Q: The target is an archaeal peptidyl-tRNA hydrolase: MGKPSMREYKQVILIRTDLGMSTGKKCAQACHASISASNLVRRKDRAAWKSWINTGQKKIILKAQSLEELETIHDHLQRNKILCYIINDAGLTQLPPNTTTALGIGPVLSEVIDKYTGDLKLL

The starting minibinder is: QSEPERLFRQTLAAFRAVQREIDRVGPGSPRLPRLIDALFALYMRSGRLVREIEDDEAAGAGSAAARRSRRYHRALQREMTRVQRA

Modelled complex:
Amino acid sequence: MGKPSMREYKQVILIRTDLGMSTGKKCAQACHASISASNLVRRKDRAAWKSWINTGQKKIILKAQSLEELETIHDHLQRNKILCYIINDAGLTQLPPNTTTALGIGPVLSEVIDKYTGDLKLL
Amino acid sequence: QSEPERLFRQTLAAFRAVQREIDRVGPGSPRLPRLIDALFALYMRSGRLVREIEDDEAAGAGSAAARRSRRYHRALQREMTRVQRA
């Protein structure tokens, strides 16, 4: 009897930790990133989105310690055609307008995204 | 010299070697996507090692080693941006 083949889908959400955001603000930005990335993948890769929805919508929240780290990861994901969505603050907080606060990635196969985000620490 | 500092130096040297190979093969080489992936992995490792140097009891976040490694890492970030957007 062979081992069941199991392909895990997840979202990875990067949250800026160098901006002085409160816990509540970080949570709000993570929710925004999750919804925006989910909507993007539902439009562009419905099968991946459906698999993620049907297996519990797994999410991993990681620290990004600077804008530069977040942007370098985003650029590399774009180069490799991994669906992701930048979150900018609209100026409704104590941050300057158009501050990048988060990056929503996927849903995407865990084995695919771990190569790009595995060195980041959990929030 | 601490182990994270030694590994940082090795990572920096490896990054520069991959960067030279990217420049040598030029835009359009079928090797380019794999070389850029390797460069990115070394950039991410560099960032992790900076954090390890900062956390090292002997060095600490304000140490000359930490400041130097952060400066080099920022230079790697700028090169990563150049390569990704070329």

A: All the structures and binding effects discussed here are predictions, not measurements.

Q: What does F40M do in the binder's second helix?

A: F40 nestles among target residues T72, I73, H76 and Y116. The mutation is predicted to diminish binding greatly, and the mutant cannot be placed reliably on the target. Flexible methionine probably cannot fill this site as a broad, rigid ring does.

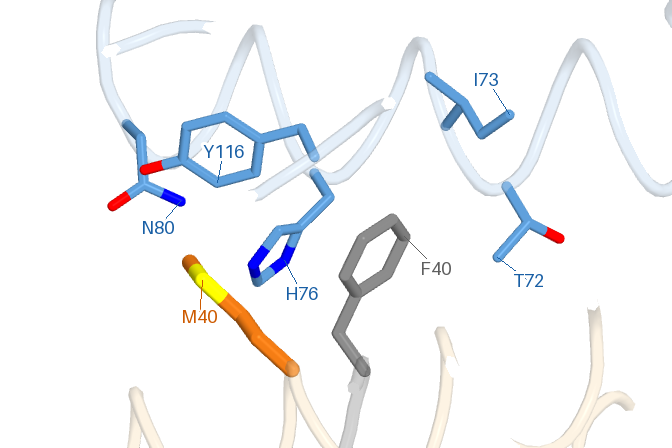
F40M laid onto the parent's pose near target T72, I73, H76, N80 and Y116, with the old side chain gray, the new one orange and target residues blue. Dashes in these pictures mark polar contacts in a single prediction; only those that persist from model to model count as bonds in the text.

Q: And D37Y, about a turn earlier?

A: Binder D37 hydrogen-bonds to target H76. Predicted affinity decreases sharply. The tyrosine lies against target K115 and Y116 instead, hydrogen-bonding to the K115 backbone. A short polar group seems to suit the space beside H76 better than a bulky ring.

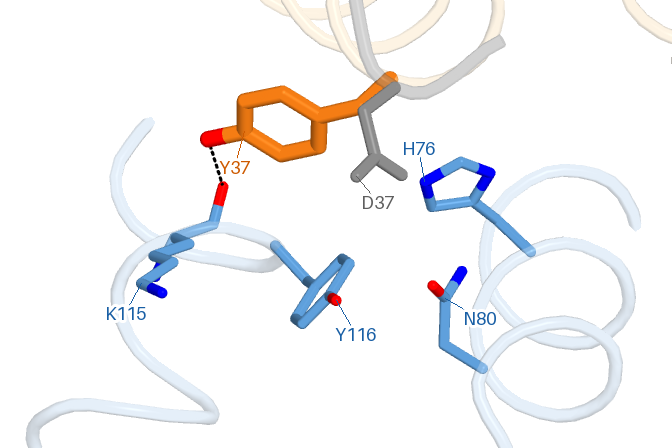
D37Y with target H76, N80, K115 and Y116.

Q: What about A41R, also in helix 2?

A: Binder A41 has no consistent contact with the target. The predicted effect is positive, and this mutant becomes the parent sequence, the one on which further mutations are made. The arginine only grazes target K115, so direct contact hardly explains the gain.

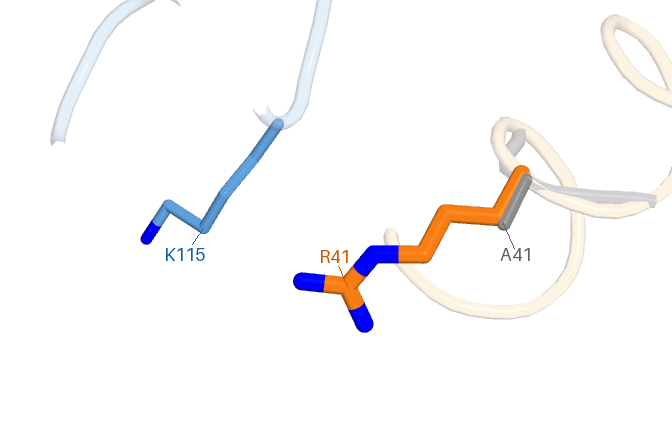
A41R with target K115.

Q: How does V83I in helix 3 fare?

A: Binder V83 just brushes target R79. The mutant is far inferior by the score. The binder adopts a different pose, with I83 against target G24 and A28, away from the original site. Why one extra carbon should cause this is unclear.

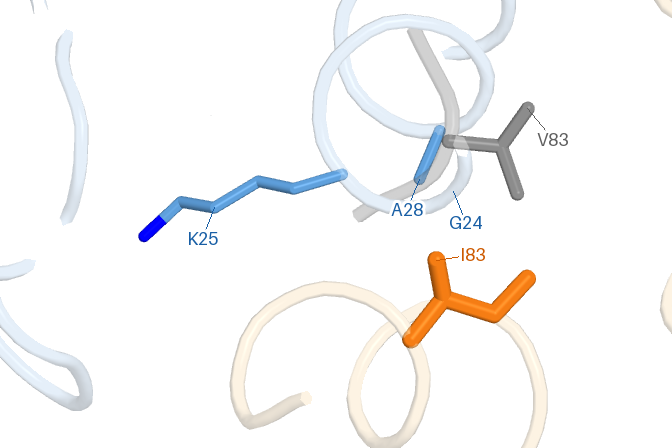
V83I with target G24, K25 and A28, the old binder laid onto the new pose.

Q: What happens with R9E in helix 1?

A: Binder R9 makes no lasting contact with the target. The mutation is predicted to boost binding greatly, and it joins A41R in the parent sequence. E9 has no lasting contact either, but the interface adjusts. Binder D37 now rests on target H76 and hydrogen-bonds to Y116, while binder Q84 shifts its packing from target D75 to T72. Salt bridges from binder R51 and D55 to target E69 and K121, respectively, disappear. Reversing a charge in this arginine-rich binder may ease repulsion among its helices, though the contacts do not establish a cause.

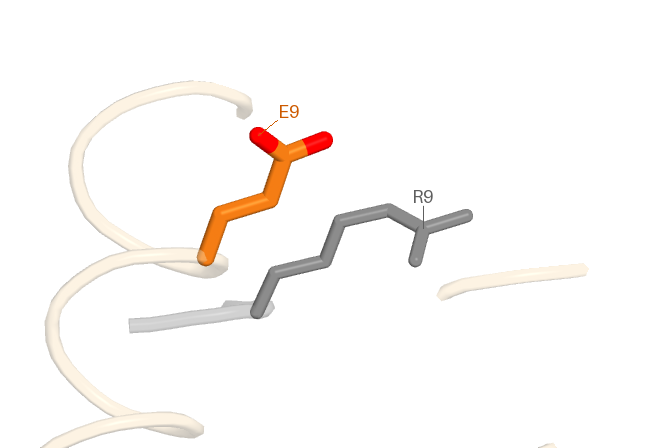
R9E, with no target residue near enough to draw.

Q: What does the same charge reversal do as R41E?

A: Binder R41 lightly touches target K115 and D119. Predicted affinity is about the same, so arginine stays. E41 skims D119, and binder D37 trades its H76 packing and Y116 bond for a hydrogen bond to target N80. Positive charge appears unnecessary at position 41.

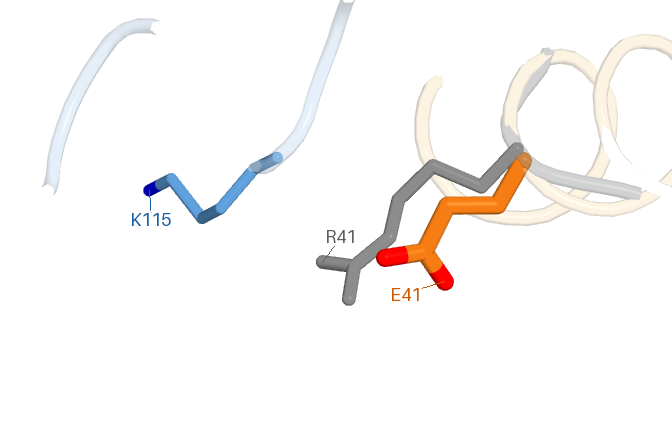
R41E with target K115.

Q: How about Y43H in helix 2?

A: Binder Y43 leans on target T72. The change is computed to be strongly unfavorable. Histidine still reaches T72, but binder M44 leaves target L120 and meets E69, and binder D37 loses its H76 packing and Y116 bond. The smaller, more polar ring may support the surrounding interface less well.

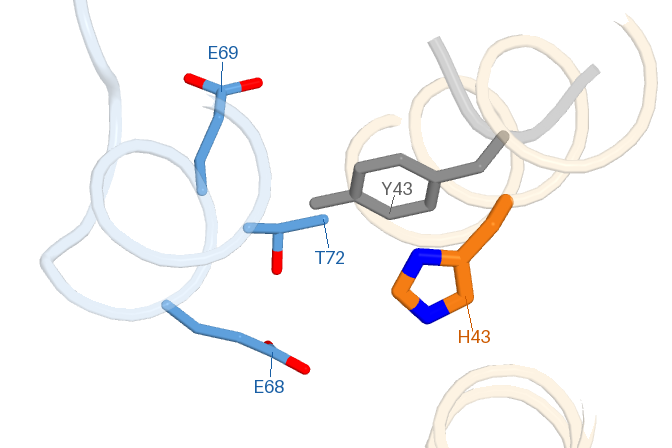
Y43H with target E68, E69 and T72.

Q: What is predicted for R41D?

A: The binder's arginine has only glancing contact with target K115 and D119. The predicted effect is neutral, and the parent sequence stands. Salt bridges form from binder D41 to target K115 and from binder R85 to target D75, while binder D37 loses its H76 packing and Y116 bond. These changes may offset each other, or simply matter little.

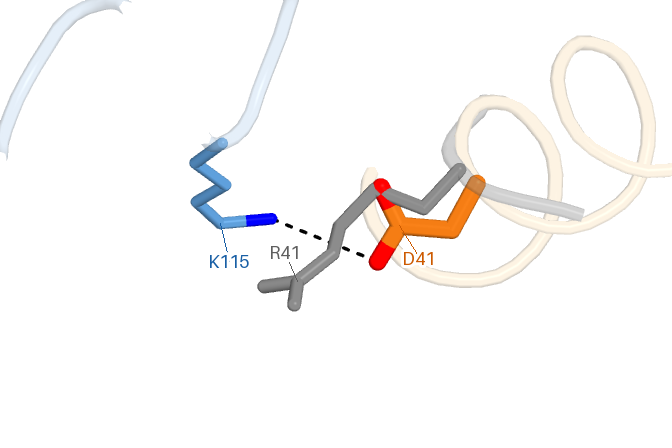
R41D with target K115.

Q: And V83L in helix 3?

A: Binder V83 sits at the fringe of target R79. This mutant is level with the parent sequence by the score and is not kept. L83 finds no consistent partner, though binder Q84 regains its packing against target D75. Since leucine and isoleucine are isomers, size alone cannot explain the V83I result; side-chain shape may matter.

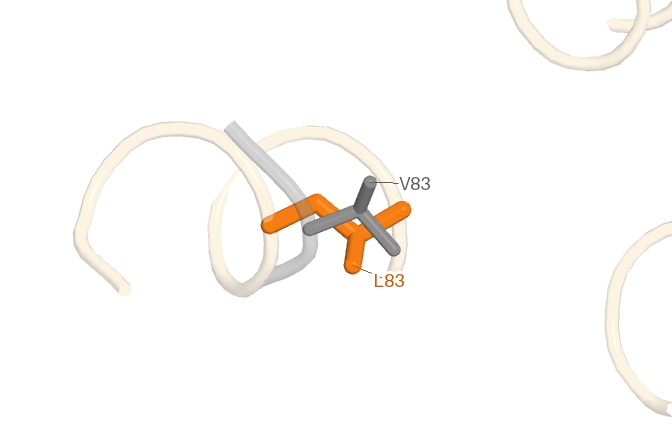
V83L, with no target residue near enough to draw.

Q: What comes of Y43V?

A: The binder's tyrosine rests against target T72. The predicted effect is strongly negative. Valine makes no regular target contact, binder Q77 loses a hydrogen bond to T72, and binder D37 loses its H76 packing and Y116 bond. New polar contacts, from binder R51 to target Q65 and E69 and from binder R85 to target D75, do not compensate. Together with Y43H, this suggests that the position needs a large ring.

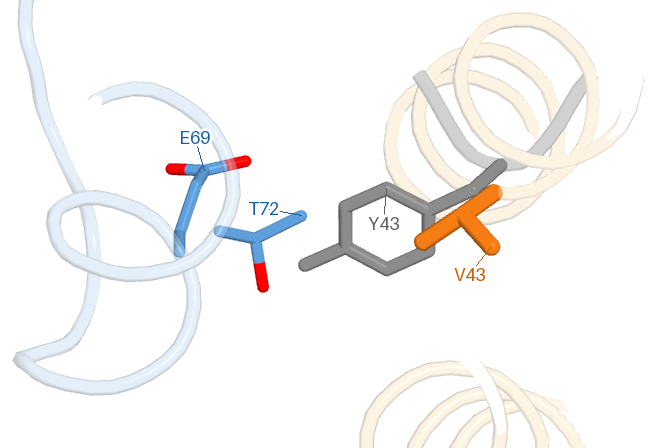
Y43V with target E69 and T72.

Q: How does F40I compare with the parent sequence?

A: Binder F40 spans target T72, I73, H76 and Y116. Predicted affinity decreases steeply, and no dependable pose emerges. With methionine and isoleucine both faring poorly, hydrophobicity alone seems insufficient, and the flat aromatic shape probably matters.

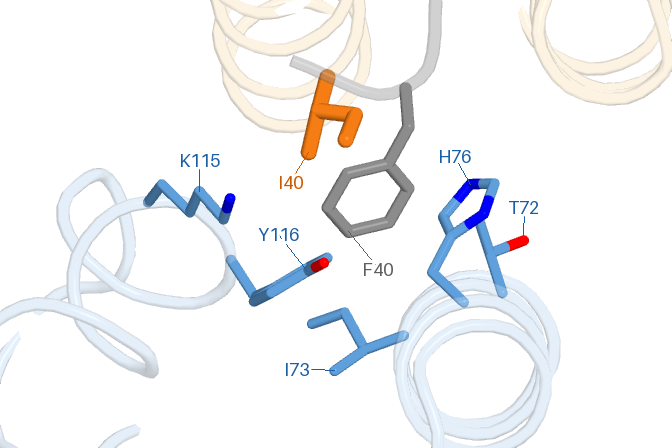
F40I with target T72, I73, H76, K115 and Y116.

Q: What about M80S in helix 3?

A: Binder M80 also presses against target T72. The mutation is predicted to diminish binding. Serine loses that contact, binder Q77 loses its bond to T72, and binder Q84 loses both its bond and its packing there. Binder T81 gains a hydrogen bond to T72, and binder D37 and R41 settle against target Y116. Apparently these cannot replace a long nonpolar side chain covering the threonine.

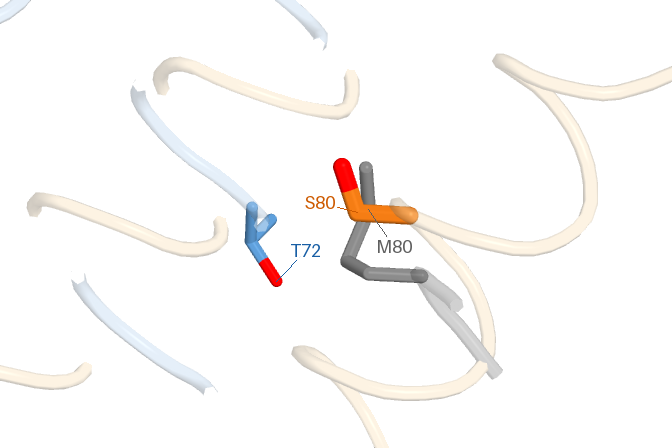
M80S with target T72.

Q: What does I36Y do in helix 2?

A: Binder I36 lies along target R79. The mutation is computed to be neutral and is not carried forward. The tyrosine only skims target H76, while binder Q84 picks up packing on target D75. The contact between I36 and R79 therefore looks dispensable.

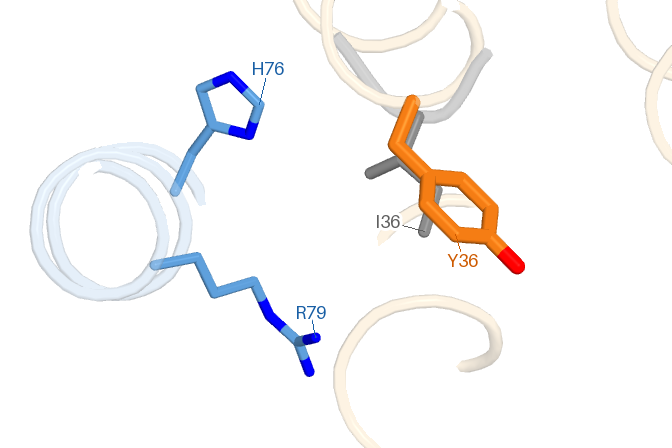
I36Y with target H76 and R79.

Q: And an aromatic ring at position 41, R41Y?

A: Binder R41 scarcely reaches target K115 and D119. Predicted affinity holds steady, leaving the parent sequence as it is. Y41 sits against target Y116, while binder D37 gives up its Y116 bond and H76 packing. One modest contact may be standing in for others.

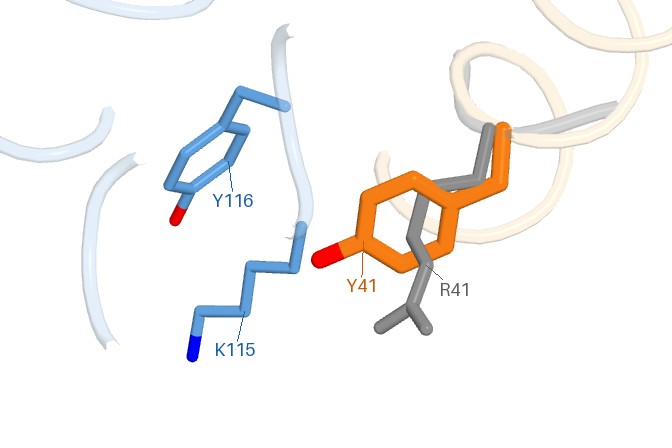
R41Y with target K115 and Y116.

Q: What if the side chain is small, as in R41S?

A: This removes the arginine that brushes target K115 and D119. By the score, the mutant roughly ties with the parent sequence, which is retained. S41 grazes D119, and binder D37 swaps its bond to target Y116 for a salt bridge with K115. Neither size nor charge seems important at position 41, which leaves the earlier gain over alanine unexplained.

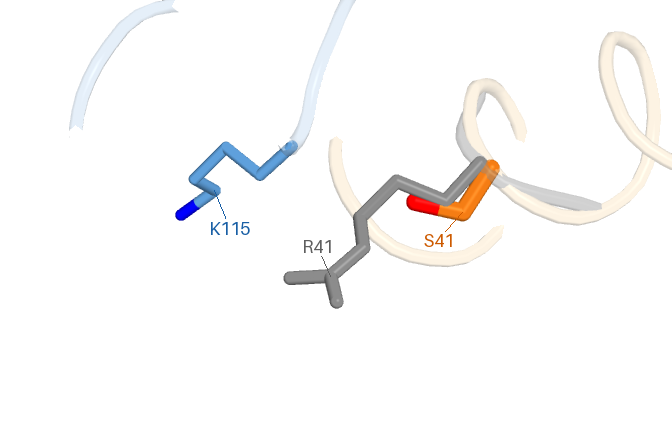
R41S with target K115.

Q: How does R51K fare, farther along helix 2?

A: Binder R51 lies against target Q65 and hydrogen-bonds to the backbone of target D119. The swap is computed to be highly unfavorable. Lysine keeps the Q65 contact but loses the backbone bond. Elsewhere, binder D37 gains packing on target Y116, and binder Q84 loses packing on target T72. The charge is unchanged, so arginine's reach and its several hydrogen-bond donors are probably what count.

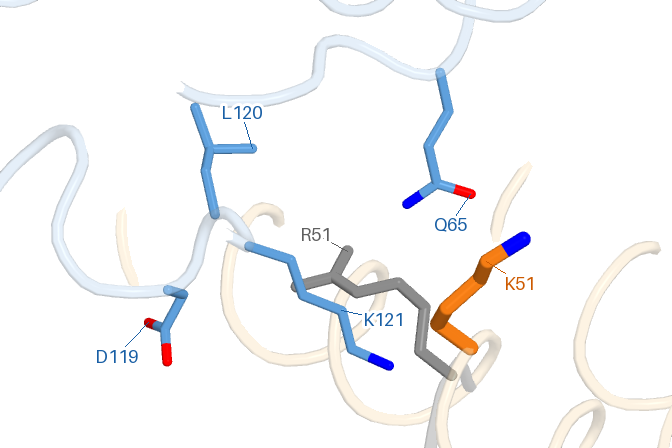
R51K with target Q65, D119, L120 and K121.

Q: What about R45N in the same helix?

A: Binder R45 has only marginal contact with target D119. The predicted effect is negligible, and the mutation is not kept. Asparagine touches D119 just as lightly, binder R51 gains contact with target K121, and binder D37 loses its bond to target Y116. Position 45 appears peripheral.

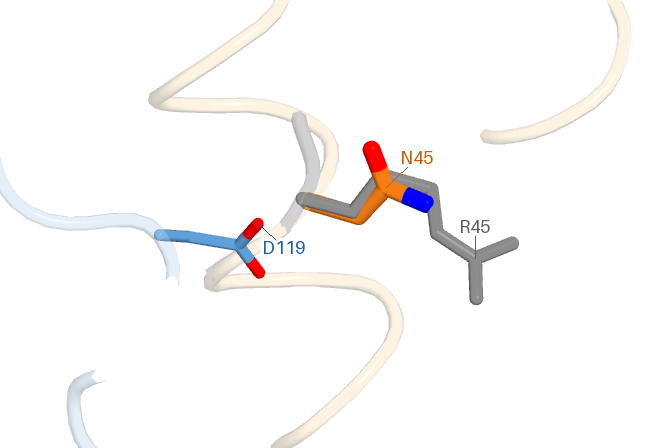
R45N with target D119.

Q: What does D37Y do with A41R and R9E present?

A: Here binder D37 rests on target H76 and hydrogen-bonds to both H76 and Y116. The mutation is again predicted to diminish binding greatly, this time with no reliable pose. Several neutral mutants also lose the Y116 bond, so tyrosine's bulk or the loss of the H76 hydrogen bond is the likelier cause.

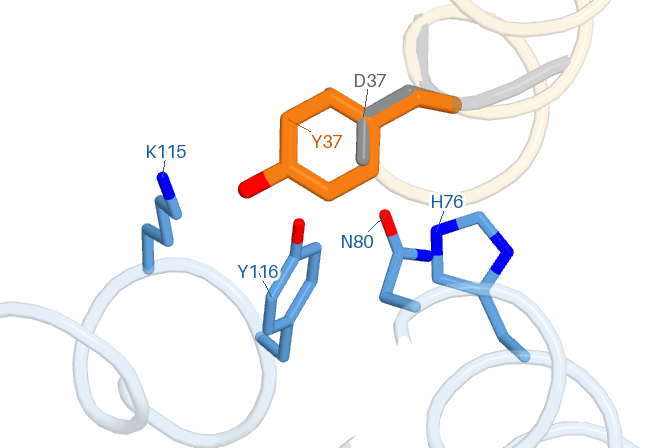
D37Y laid onto the parent's pose, with target H76, N80, K115 and Y116.

Q: Which design is best overall?

A: The one carrying R9E and A41R, which is far superior to the start by the score and has a confidently predicted interface. Its sequence is: QSEPERLFEQTLAAFRAVQREIDRVGPGSPRLPRLIDALFRLYMRSGRLVREIEDDEAAGAGSAAARRSRRYHRALQREMTRVQRA

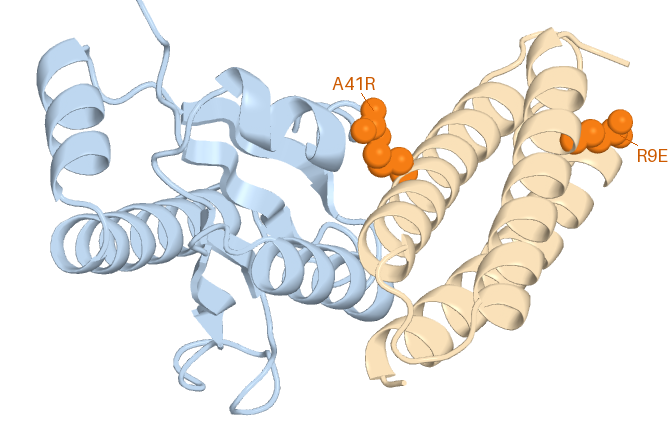
The whole final complex, with the target pale blue, the binder pale orange and the side chains changed by R9E and A41R as orange spheres.

Q: What does this target want from a binder?

A: The predictions favor two helices laying large, mostly nonpolar side chains over the target's T72, I73, H76 and Y116. On the binder, that means a phenyl ring at 40, with a large aromatic at 43 and a long hydrophobic residue at 80 covering target T72. Around this core, they favor a short hydrogen-bonding aspartate at 37 for target H76, and an arginine at 51 that reaches the backbone of target D119.

Other modelled contacts are untested by mutation. Binder M44 meets target I73 and L120, binder R48 forms a salt bridge with target D119, and binder Q77 and Q84 hydrogen-bond to target T72.

Binder positions 36, 41 and 45 tolerate the replacements tried, although arginine is favored over alanine at 41. Away from the interface, glutamate is strongly favored over arginine at 9. The predictions argue against replacing the ring at 40 with an aliphatic chain, shrinking 43 or 80, and putting tyrosine at 37, lysine at 51 or isoleucine at 83.